Scientist: The target is an antibiotic biosynthesis monooxygenase from Arcobacteraceae.

Target sequence: MHIVLRKFKVEKGFLKKLSEKFLNDSDIQKADGFIKMEFFSNEKKVDFDTGILKIYWESKDSFSKWKKSPDHVEGHKDNKGLPKEVVDITIESYEFVAERIKG

Starting minibinder: NEITKEELDEYLDELEDLIKEVIKEYFKDDDDYEEILELIKEQFRFNYDSDDEDNKKIIKELIDANGDEEKLKKPIKKVILLYLLHV

Folding the sequences together gives this model.
Amino acid sequence: MHIVLRKFKVEKGFLKKLSEKFLNDSDIQKADGFIKMEFFSNEKKVDFDTGILKIYWESKDSFSKWKKSPDHVEGHKDNKGLPKEVVDITIESYEFVAERIKG
Amino acid sequence: NEITKEELDEYLDELEDLIKEVIKEYFKDDDDYEEILELIKEQFRFNYDSDDEDNKKIIKELIDANGDEEKLKKPIKKVILLYLLHV
């Protein structure tokens, strides 16, 4: 299982609008090998908020196919400018190793 | 003096090393920077064709930088962030 993390730095209060965008953005939920998407917030700092968009894929190959797919690539034609509230975004990935659940 | 789309393509080709340098600041562990480079160049082309004024301004910023690498990094960053914002 392949995990892709996008880490956001945004102006205070912008995470709600950003999370609503991700619920409606693209057809990623229909992509082969997509498992789920989760959004997390940290609003502890005074001058900015941080967020994490966590996307679960069955494999690295599944993510690579989505990234290069015509549907994903062409979806970028509809981008409506970079909101000024978005200060920074980074992306990195991990392989799932282990979990522990409440028994 | 706006440039043609063909002139933009030629300019992007000249800037490939700088674009890859900036890509590495945002794509922390991607092993295929050549693939990412081509996706980012395509986002520049979408911005050139866009009817959104902010997207068009990014292209103007790129042109107005006139080869100054410090000035070029700003519009390059904006395109990378715009690309990453779309999931």
């Amino acid at each position: 299982m392949h995990i892709v993390l996008r880490k956001f730095k945004v102006e205070k209060g912008f995470l709600k609008k950003l999370s609503e965008k991700f619920l409606n953005d693209s057809d990623i939920q229909k992509a082969d090998g997509f498992i789920k998407m989760e959004f997390f917030s940290n609003e502890k700092k005074v001058d900015f908020d941080t967020g994490i968009l966590k996307i679960y894929w069955e494999s690295k190959d599944s993510f690579s196919k989505w990234k290069k797919s015509p549907d994903h690539v062409e979806g970028h034609k509809d981008n409506k400018g970079l909101p000024k509230e978005v200060v920074d975004i980074t992306i990195e990935s991990y392989e799932f190793v282990a979990e522990r659940i409440k028994g | 003096n706006e440039i043609t789309k063909e002139e933009l393509d030629e300019y992007l080709d000249e800037l490939e090393d700088l674009i890859k340098e900036v890509i590495k600041e945002y794509f922390k562990d991607d092993d295929d920077y050549e693939e990412i480079l081509e996706l980012i160049k395509e986002q520049f082309r979408f911005n050139y064709d866009s009817d959104d004024e902010d997207n068009k301004k990014i292209i103007k910023e790129l042109i107005d930088a006139n080869g100054d690498e410090e000035k070029l990094k700003k519009p390059i960053k904006k395109v990378i962030l715009l690309y990453l914002l779309h999931v």

Colleague: All structures and binding changes here come from a computer model assessing predicted interfaces, not from measurements.

Scientist: What happens with binder edits Y26L, F27L, D52E and K77A?

Colleague: Predicted affinity decreases sharply. Binder Y26, in the first helix, forms a backbone hydrogen bond with I91 on a target strand. Leucine loses it, and the adjoining binder loop loosens its hold on target T90 and S93, which may explain the drop. Binder L27 and E52 keep their partners, and position 77 had little contact to lose. The starting design remains the parent sequence until a variant outranks it.

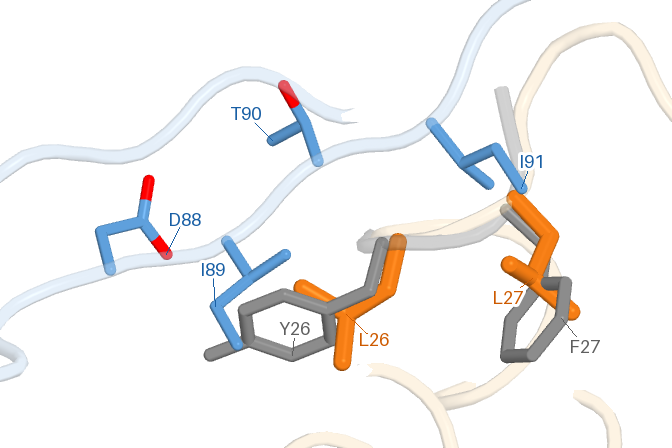
Y26L and F27L beside target D88, I89, T90 and I91, with old side chains gray, new ones orange and target residues blue. Each close-up shows one of several predicted models, with close polar atoms joined by dashes; the description keeps to bonds found in a majority of the models.

Scientist: And Y26I, F27L, L39I and L85I?

Colleague: This variant ranks far lower. The backbone bond to target I91 survives, so losing it cannot explain both results. Binder I39 withdraws from target K67, while I85, in the fourth helix, trades target P83 for F8, L18 and L82. Isoleucine branches near the backbone and may fit these helical positions poorly.

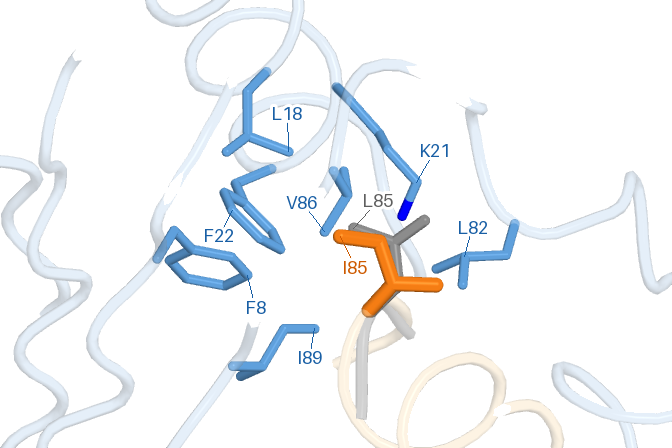
L85I among target F8, L18, K21, L82 and I89.

Scientist: What about K28P with Q43E?

Colleague: The binder is less likely to bind, by the model. Proline has no backbone NH to donate, and loop position 28 loses its hydrogen bond to target I91. In the second helix, E43 keeps glutamine's bond to target H76 but drops the one to N79. Either loss could matter.

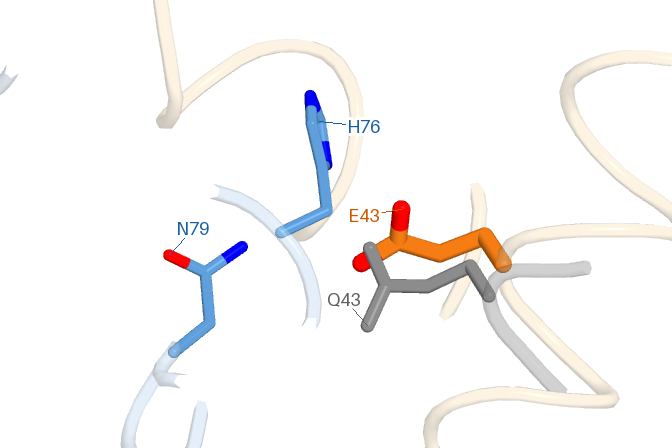
Q43E near target H76 and N79.

Scientist: Suppose we combine F27I, K28P, E35R and D52P.

Colleague: Predicted affinity decreases. Binder positions 26 and 28 both lose their backbone bonds to target I91. E35R replaces salt bridges to target K67 and K68 with a bond to K67's backbone, bringing positive charge toward lysines. Binder P52 also leaves target K80.

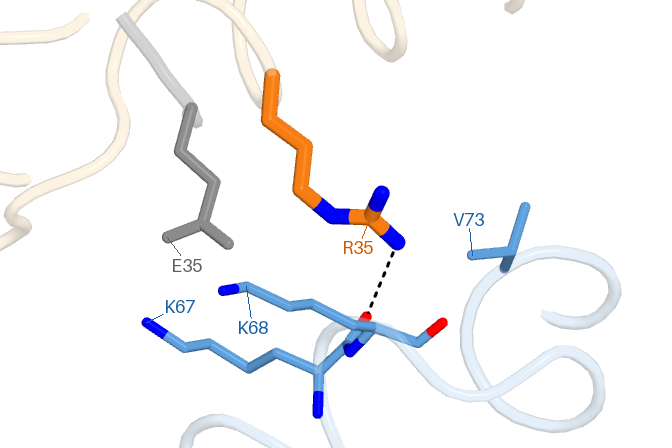
E35R beside target K67, K68 and V73.

Scientist: How do Y26F and F27L fare alone?

Colleague: They rank lower, though both positions keep their contacts with target I91. The contacts don't explain it. Every variant replacing binder F27 has fallen, so its ring may matter, but that edit never comes alone.

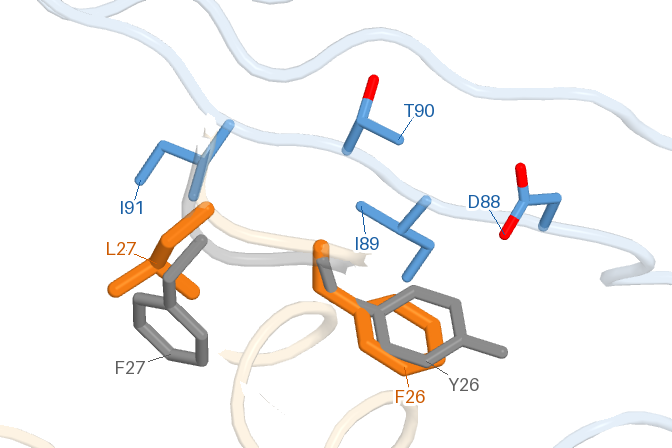
Y26F and F27L alongside target D88, I89, T90 and I91.

Scientist: And F27L, K28W, D30N and L84I?

Colleague: By the model, binding becomes much less likely. Binder W28 loses the backbone bond to target I91, and neutral N30 gives up the salt bridge to target K67. In the fourth helix, I84 leans against target R6 and leaves I91. The combined loss around that strand plausibly hurts.

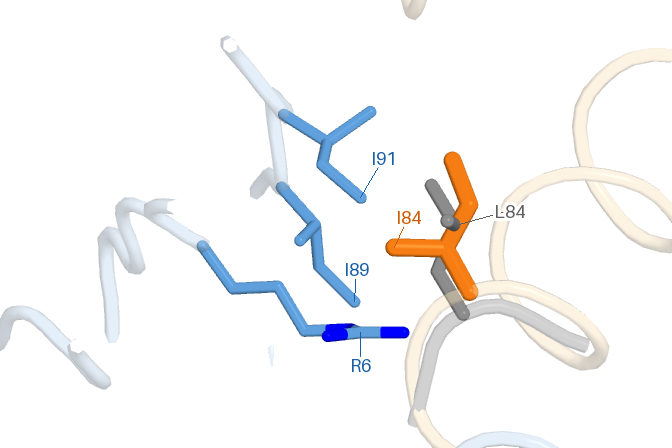
L84I with target R6, I89 and I91.

Scientist: What do F46E, D54E, L81M and L85F do?

Colleague: The variant ranks lower. Binder F46, in the second helix, rests across target V73, H76 and K77, whereas glutamate reaches only K77. Binder M81 keeps leucine's partners, E54 makes no lasting contact, and F85 adds hydrophobic neighbors. Those additions may not compensate for the missing ring at 46.

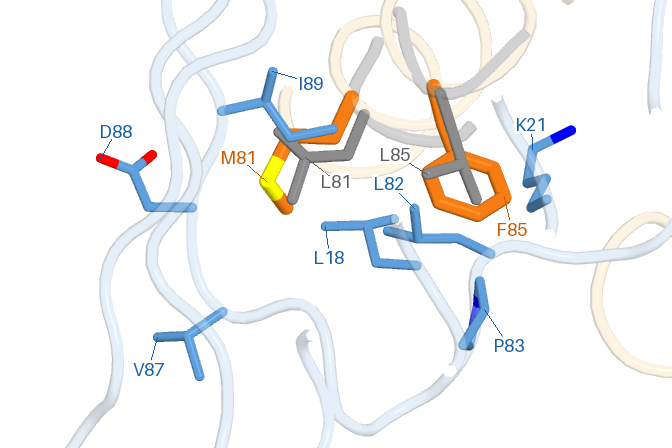
L85F and L81M near target L18, K21, L82, P83, D88 and I89.

Scientist: Take E25R, F46M, L84F and V87L.

Colleague: There is a large decrease in predicted affinity. Binder F84 loses target I89, and L81 slips off target D88, suggesting that the larger ring crowds the helix. At the binder's tip, L87 reaches additional hydrophobic residues, target M37 and L53. Positions 25 and 46 keep their contacts, and no edit can be singled out.

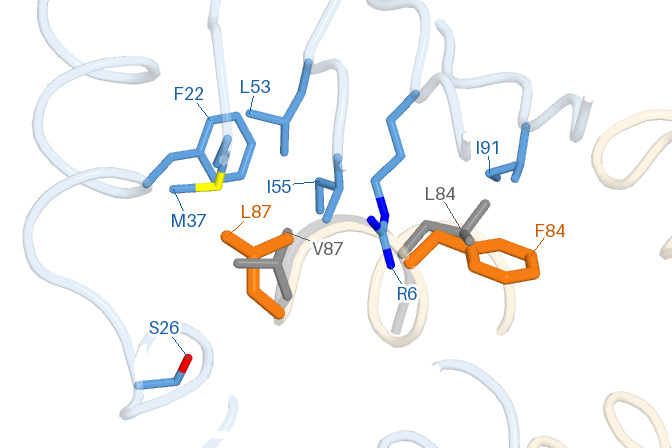
V87L and L84F among target R6, F22, M37, L53 and I91.

Scientist: What about D29N and L39Q?

Colleague: The ranking is essentially unchanged. Binder N29 gives up aspartate's hydrogen bonds to target S93, and Q39 only grazes target K67. Those contacts appear dispensable.

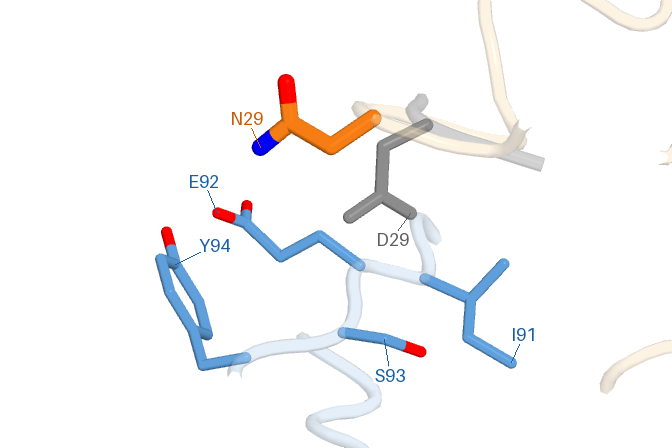
D29N beside target E92, S93 and Y94.

Scientist: And Y26H, L82I, H86N and V87P?

Colleague: Predicted affinity increases, and this becomes the parent sequence. Binder H26 retains the backbone bond to target I91 and adds a hydrogen bond to D88. Binder N86 bonds with target K21, N79 and H76, replacing histidine's bond to D25. Binder P87 keeps valine's contacts with target R6 and F22 and adds L53 and I55, while I82 keeps leucine's partners. Both polar pairing and hydrophobic filling could contribute.

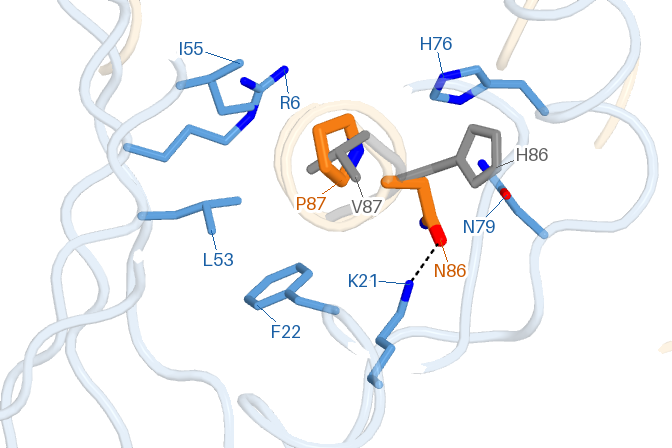
V87P and H86N with target R6, K21, F22, L53, I55, H76 and N79.

Scientist: From there, what do D31K and Q43Y do?

Colleague: They make the binder less likely to bind, by the model. In the binder's loop, D31K turns a salt bridge with target K60 into a meeting of like charges. Binder Y43 loses glutamine's hydrogen bonds to target H76 and N79, perhaps because the ring cannot fit where the slender amide did.

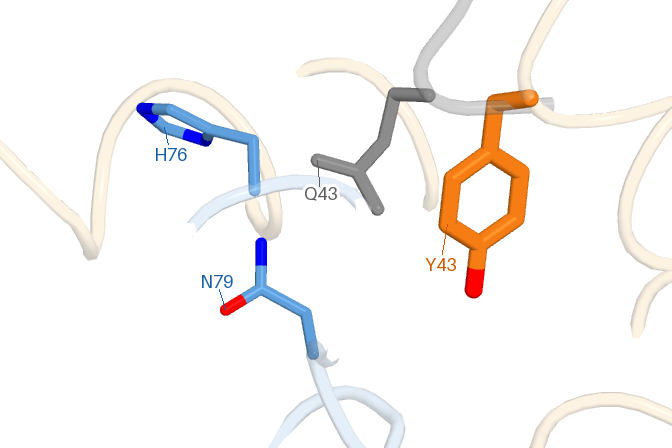
Q43Y near target H76 and N79.

Scientist: How about F46W with L85V?

Colleague: Predicted affinity holds about steady. Binder W46 covers target V73, H76 and K77 just as phenylalanine does. The smaller V85 leaves target K21 and P83 but still meets I89 and picks up L82, so branching there seems tolerable after all.

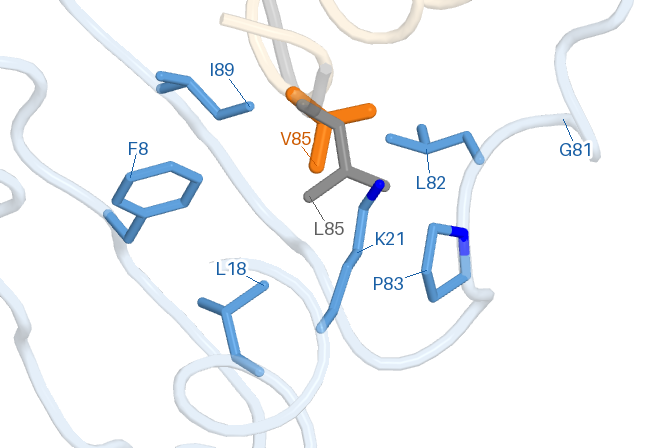
L85V among target K21, L82, P83 and I89.

Scientist: And E16D, D29N, I82L and P87V?

Colleague: This ranks about level with the parent sequence. Binder position 16 makes no lasting contact, N29 bonds to target E92 instead of S93, and V87 lets go of target L53 and I55. Since binder positions 82 and 87 revert with little effect, H26 or N86 may account for the earlier gain.

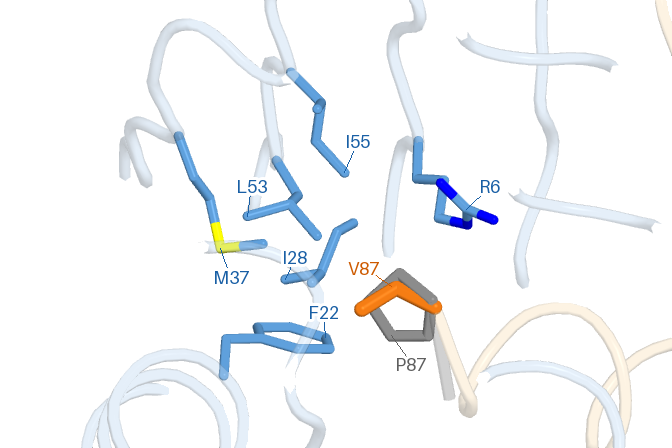
P87V near target R6, F22, L53 and I55.

Scientist: What happens with K78L and I82V?

Colleague: The model finds binding about as likely as before. Both sit in the binder's fourth helix, facing a target loop. Position 78 only brushes target L82 either way, and binder V82 loses target G81 but keeps N79 and L82, which apparently suffices.

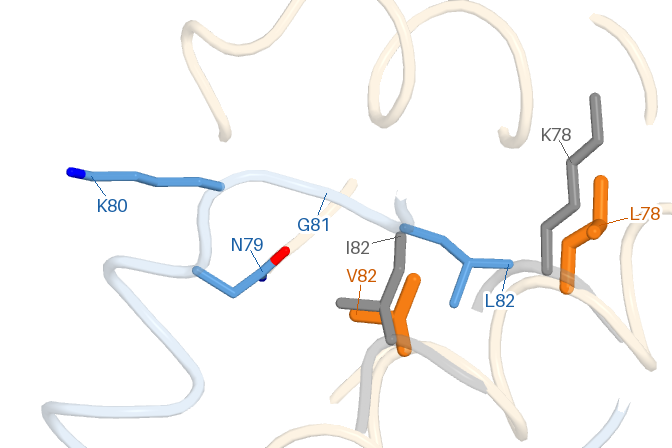
I82V and K78L along target N79, K80, G81 and L82.

Scientist: What about L18A and P87L?

Colleague: The variant ranks higher and becomes the parent sequence. Binder position 18, in the first helix, has no lasting target contact before or after. Binder L87 meets the same target R6, F22, L53 and I55 as proline, while binder N47 and N55 gain hydrogen bonds to target N79. Leucine may fill the pocket better, but it also appeared in a much lower-ranked variant, and an indirect effect of A18 remains possible.

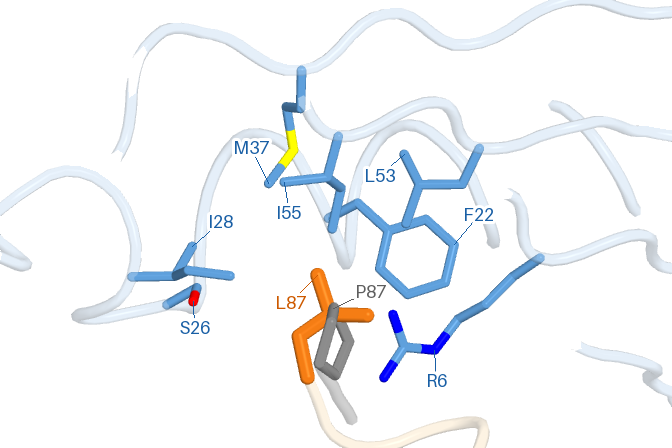
P87L among target R6, F22, M37, L53 and I55.

Scientist: Now D29R, D54L, I82N and L87W?

Colleague: Predicted affinity decreases steeply. Binder W87 abandons target F22, L53 and I55 for F63, K67 and I91, suggesting it is too large for the pocket. Binder R29 loses target E92 and S93. Polar N82 bonds to target K80's backbone but leaves N79 and G81, although binder L54 now touches G81.

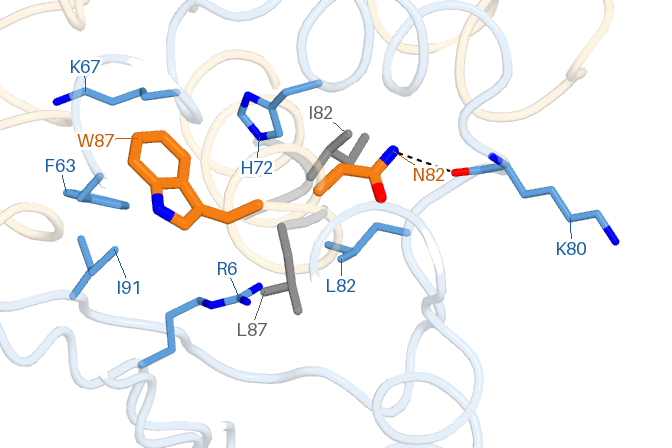
L87W and I82N with target R6, F63, K67, K80, L82 and I91.

Scientist: And E25P, F46K, N86D and L87I?

Colleague: This one ranks lower. Binder I87 keeps the pocket contacts, and D86 still engages target H76. Binder K46, however, loses target H76 and K77, perhaps repelled by that lysine. P25 hardly meets the target but could disturb the binder's first helix.

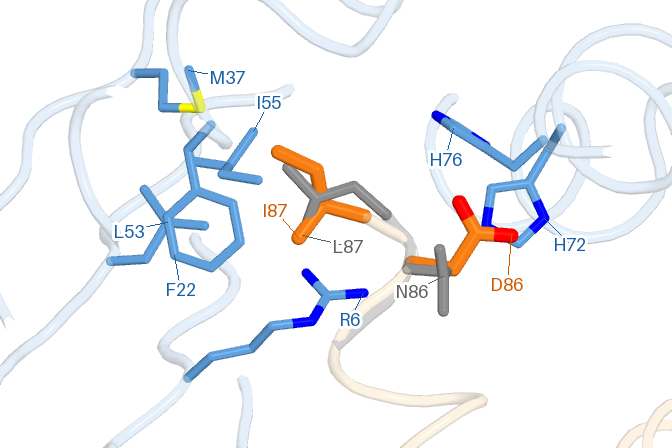
L87I and N86D near target F22, L53, I55, H72 and H76.

Scientist: How do D52N and Y83D compare?

Colleague: Predicted affinity is roughly unchanged. Binder N52 drifts from target K80. Binder D83 loses tyrosine's contact with target H72 but hydrogen-bonds to H76, so a ring seems optional there.

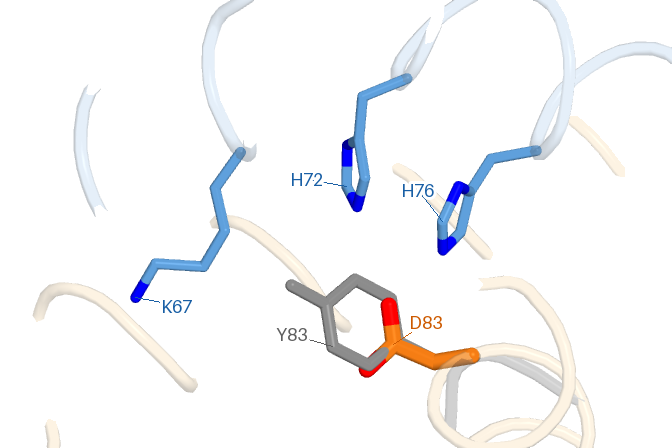
Y83D beside target H72 and H76.

Scientist: And I82W with N86S?

Colleague: Binding is less likely, by the model. Binder S86 keeps asparagine's contacts with target H76. Binder W82 loses target L82, as does binder K78, so bulk may displace that target loop, though the two edits aren't separated.

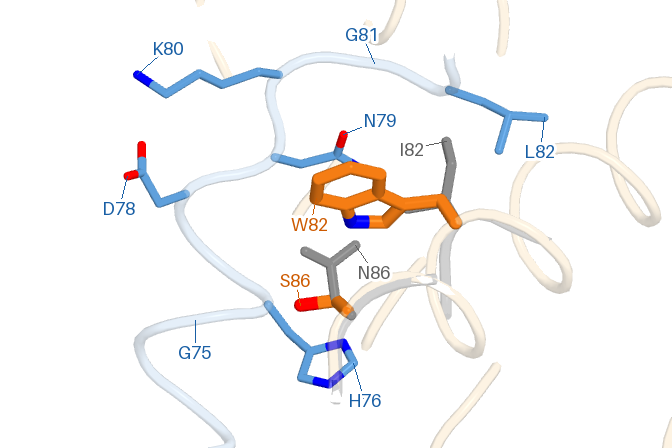
I82W and N86S along target H76, N79, G81 and L82.

Scientist: Which design comes out best overall?

Colleague: The one carrying L18A, Y26H, L82I, H86N and V87L, which ranks higher than the start: NEITKEELDEYLDELEDAIKEVIKEHFKDDDDYEEILELIKEQFRFNYDSDDEDNKKIIKELIDANGDEEKLKKPIKKVILIYLLNL

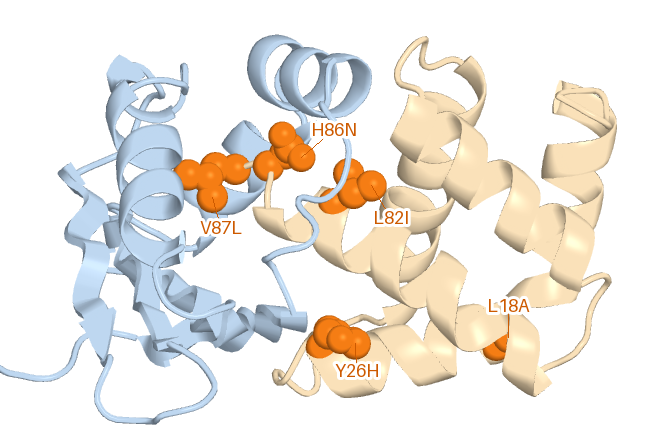
The final complex, with the target pale blue, the binder pale orange and side chains that differ from the start as orange spheres.

Scientist: So what does this target want from a binder?

Colleague: The predictions favor backbone pairing of binder positions 26 and 28 with target I91, with histidine at 26 reaching target D88 and phenylalanine kept at 27. They favor a medium-sized hydrophobic residue at binder 87, in the pocket of target F22, L53 and I55. Leucines at binder 81, 84 and 85 cover target I89, and a modest aliphatic side chain at binder 82 meets target L82. Around target H76, the preferred binder residues are glutamine at 43, an aromatic at 46 and asparagine at 86.

Binder positions 29, 52, 78 and 83 tolerate some substitutions. Though the evidence comes from combined edits, the predictions argue against proline at 28, bulky rings at 43, 82, 84 or 87, charge at 46, and positive residues at 31 or 35, facing the target's lysines.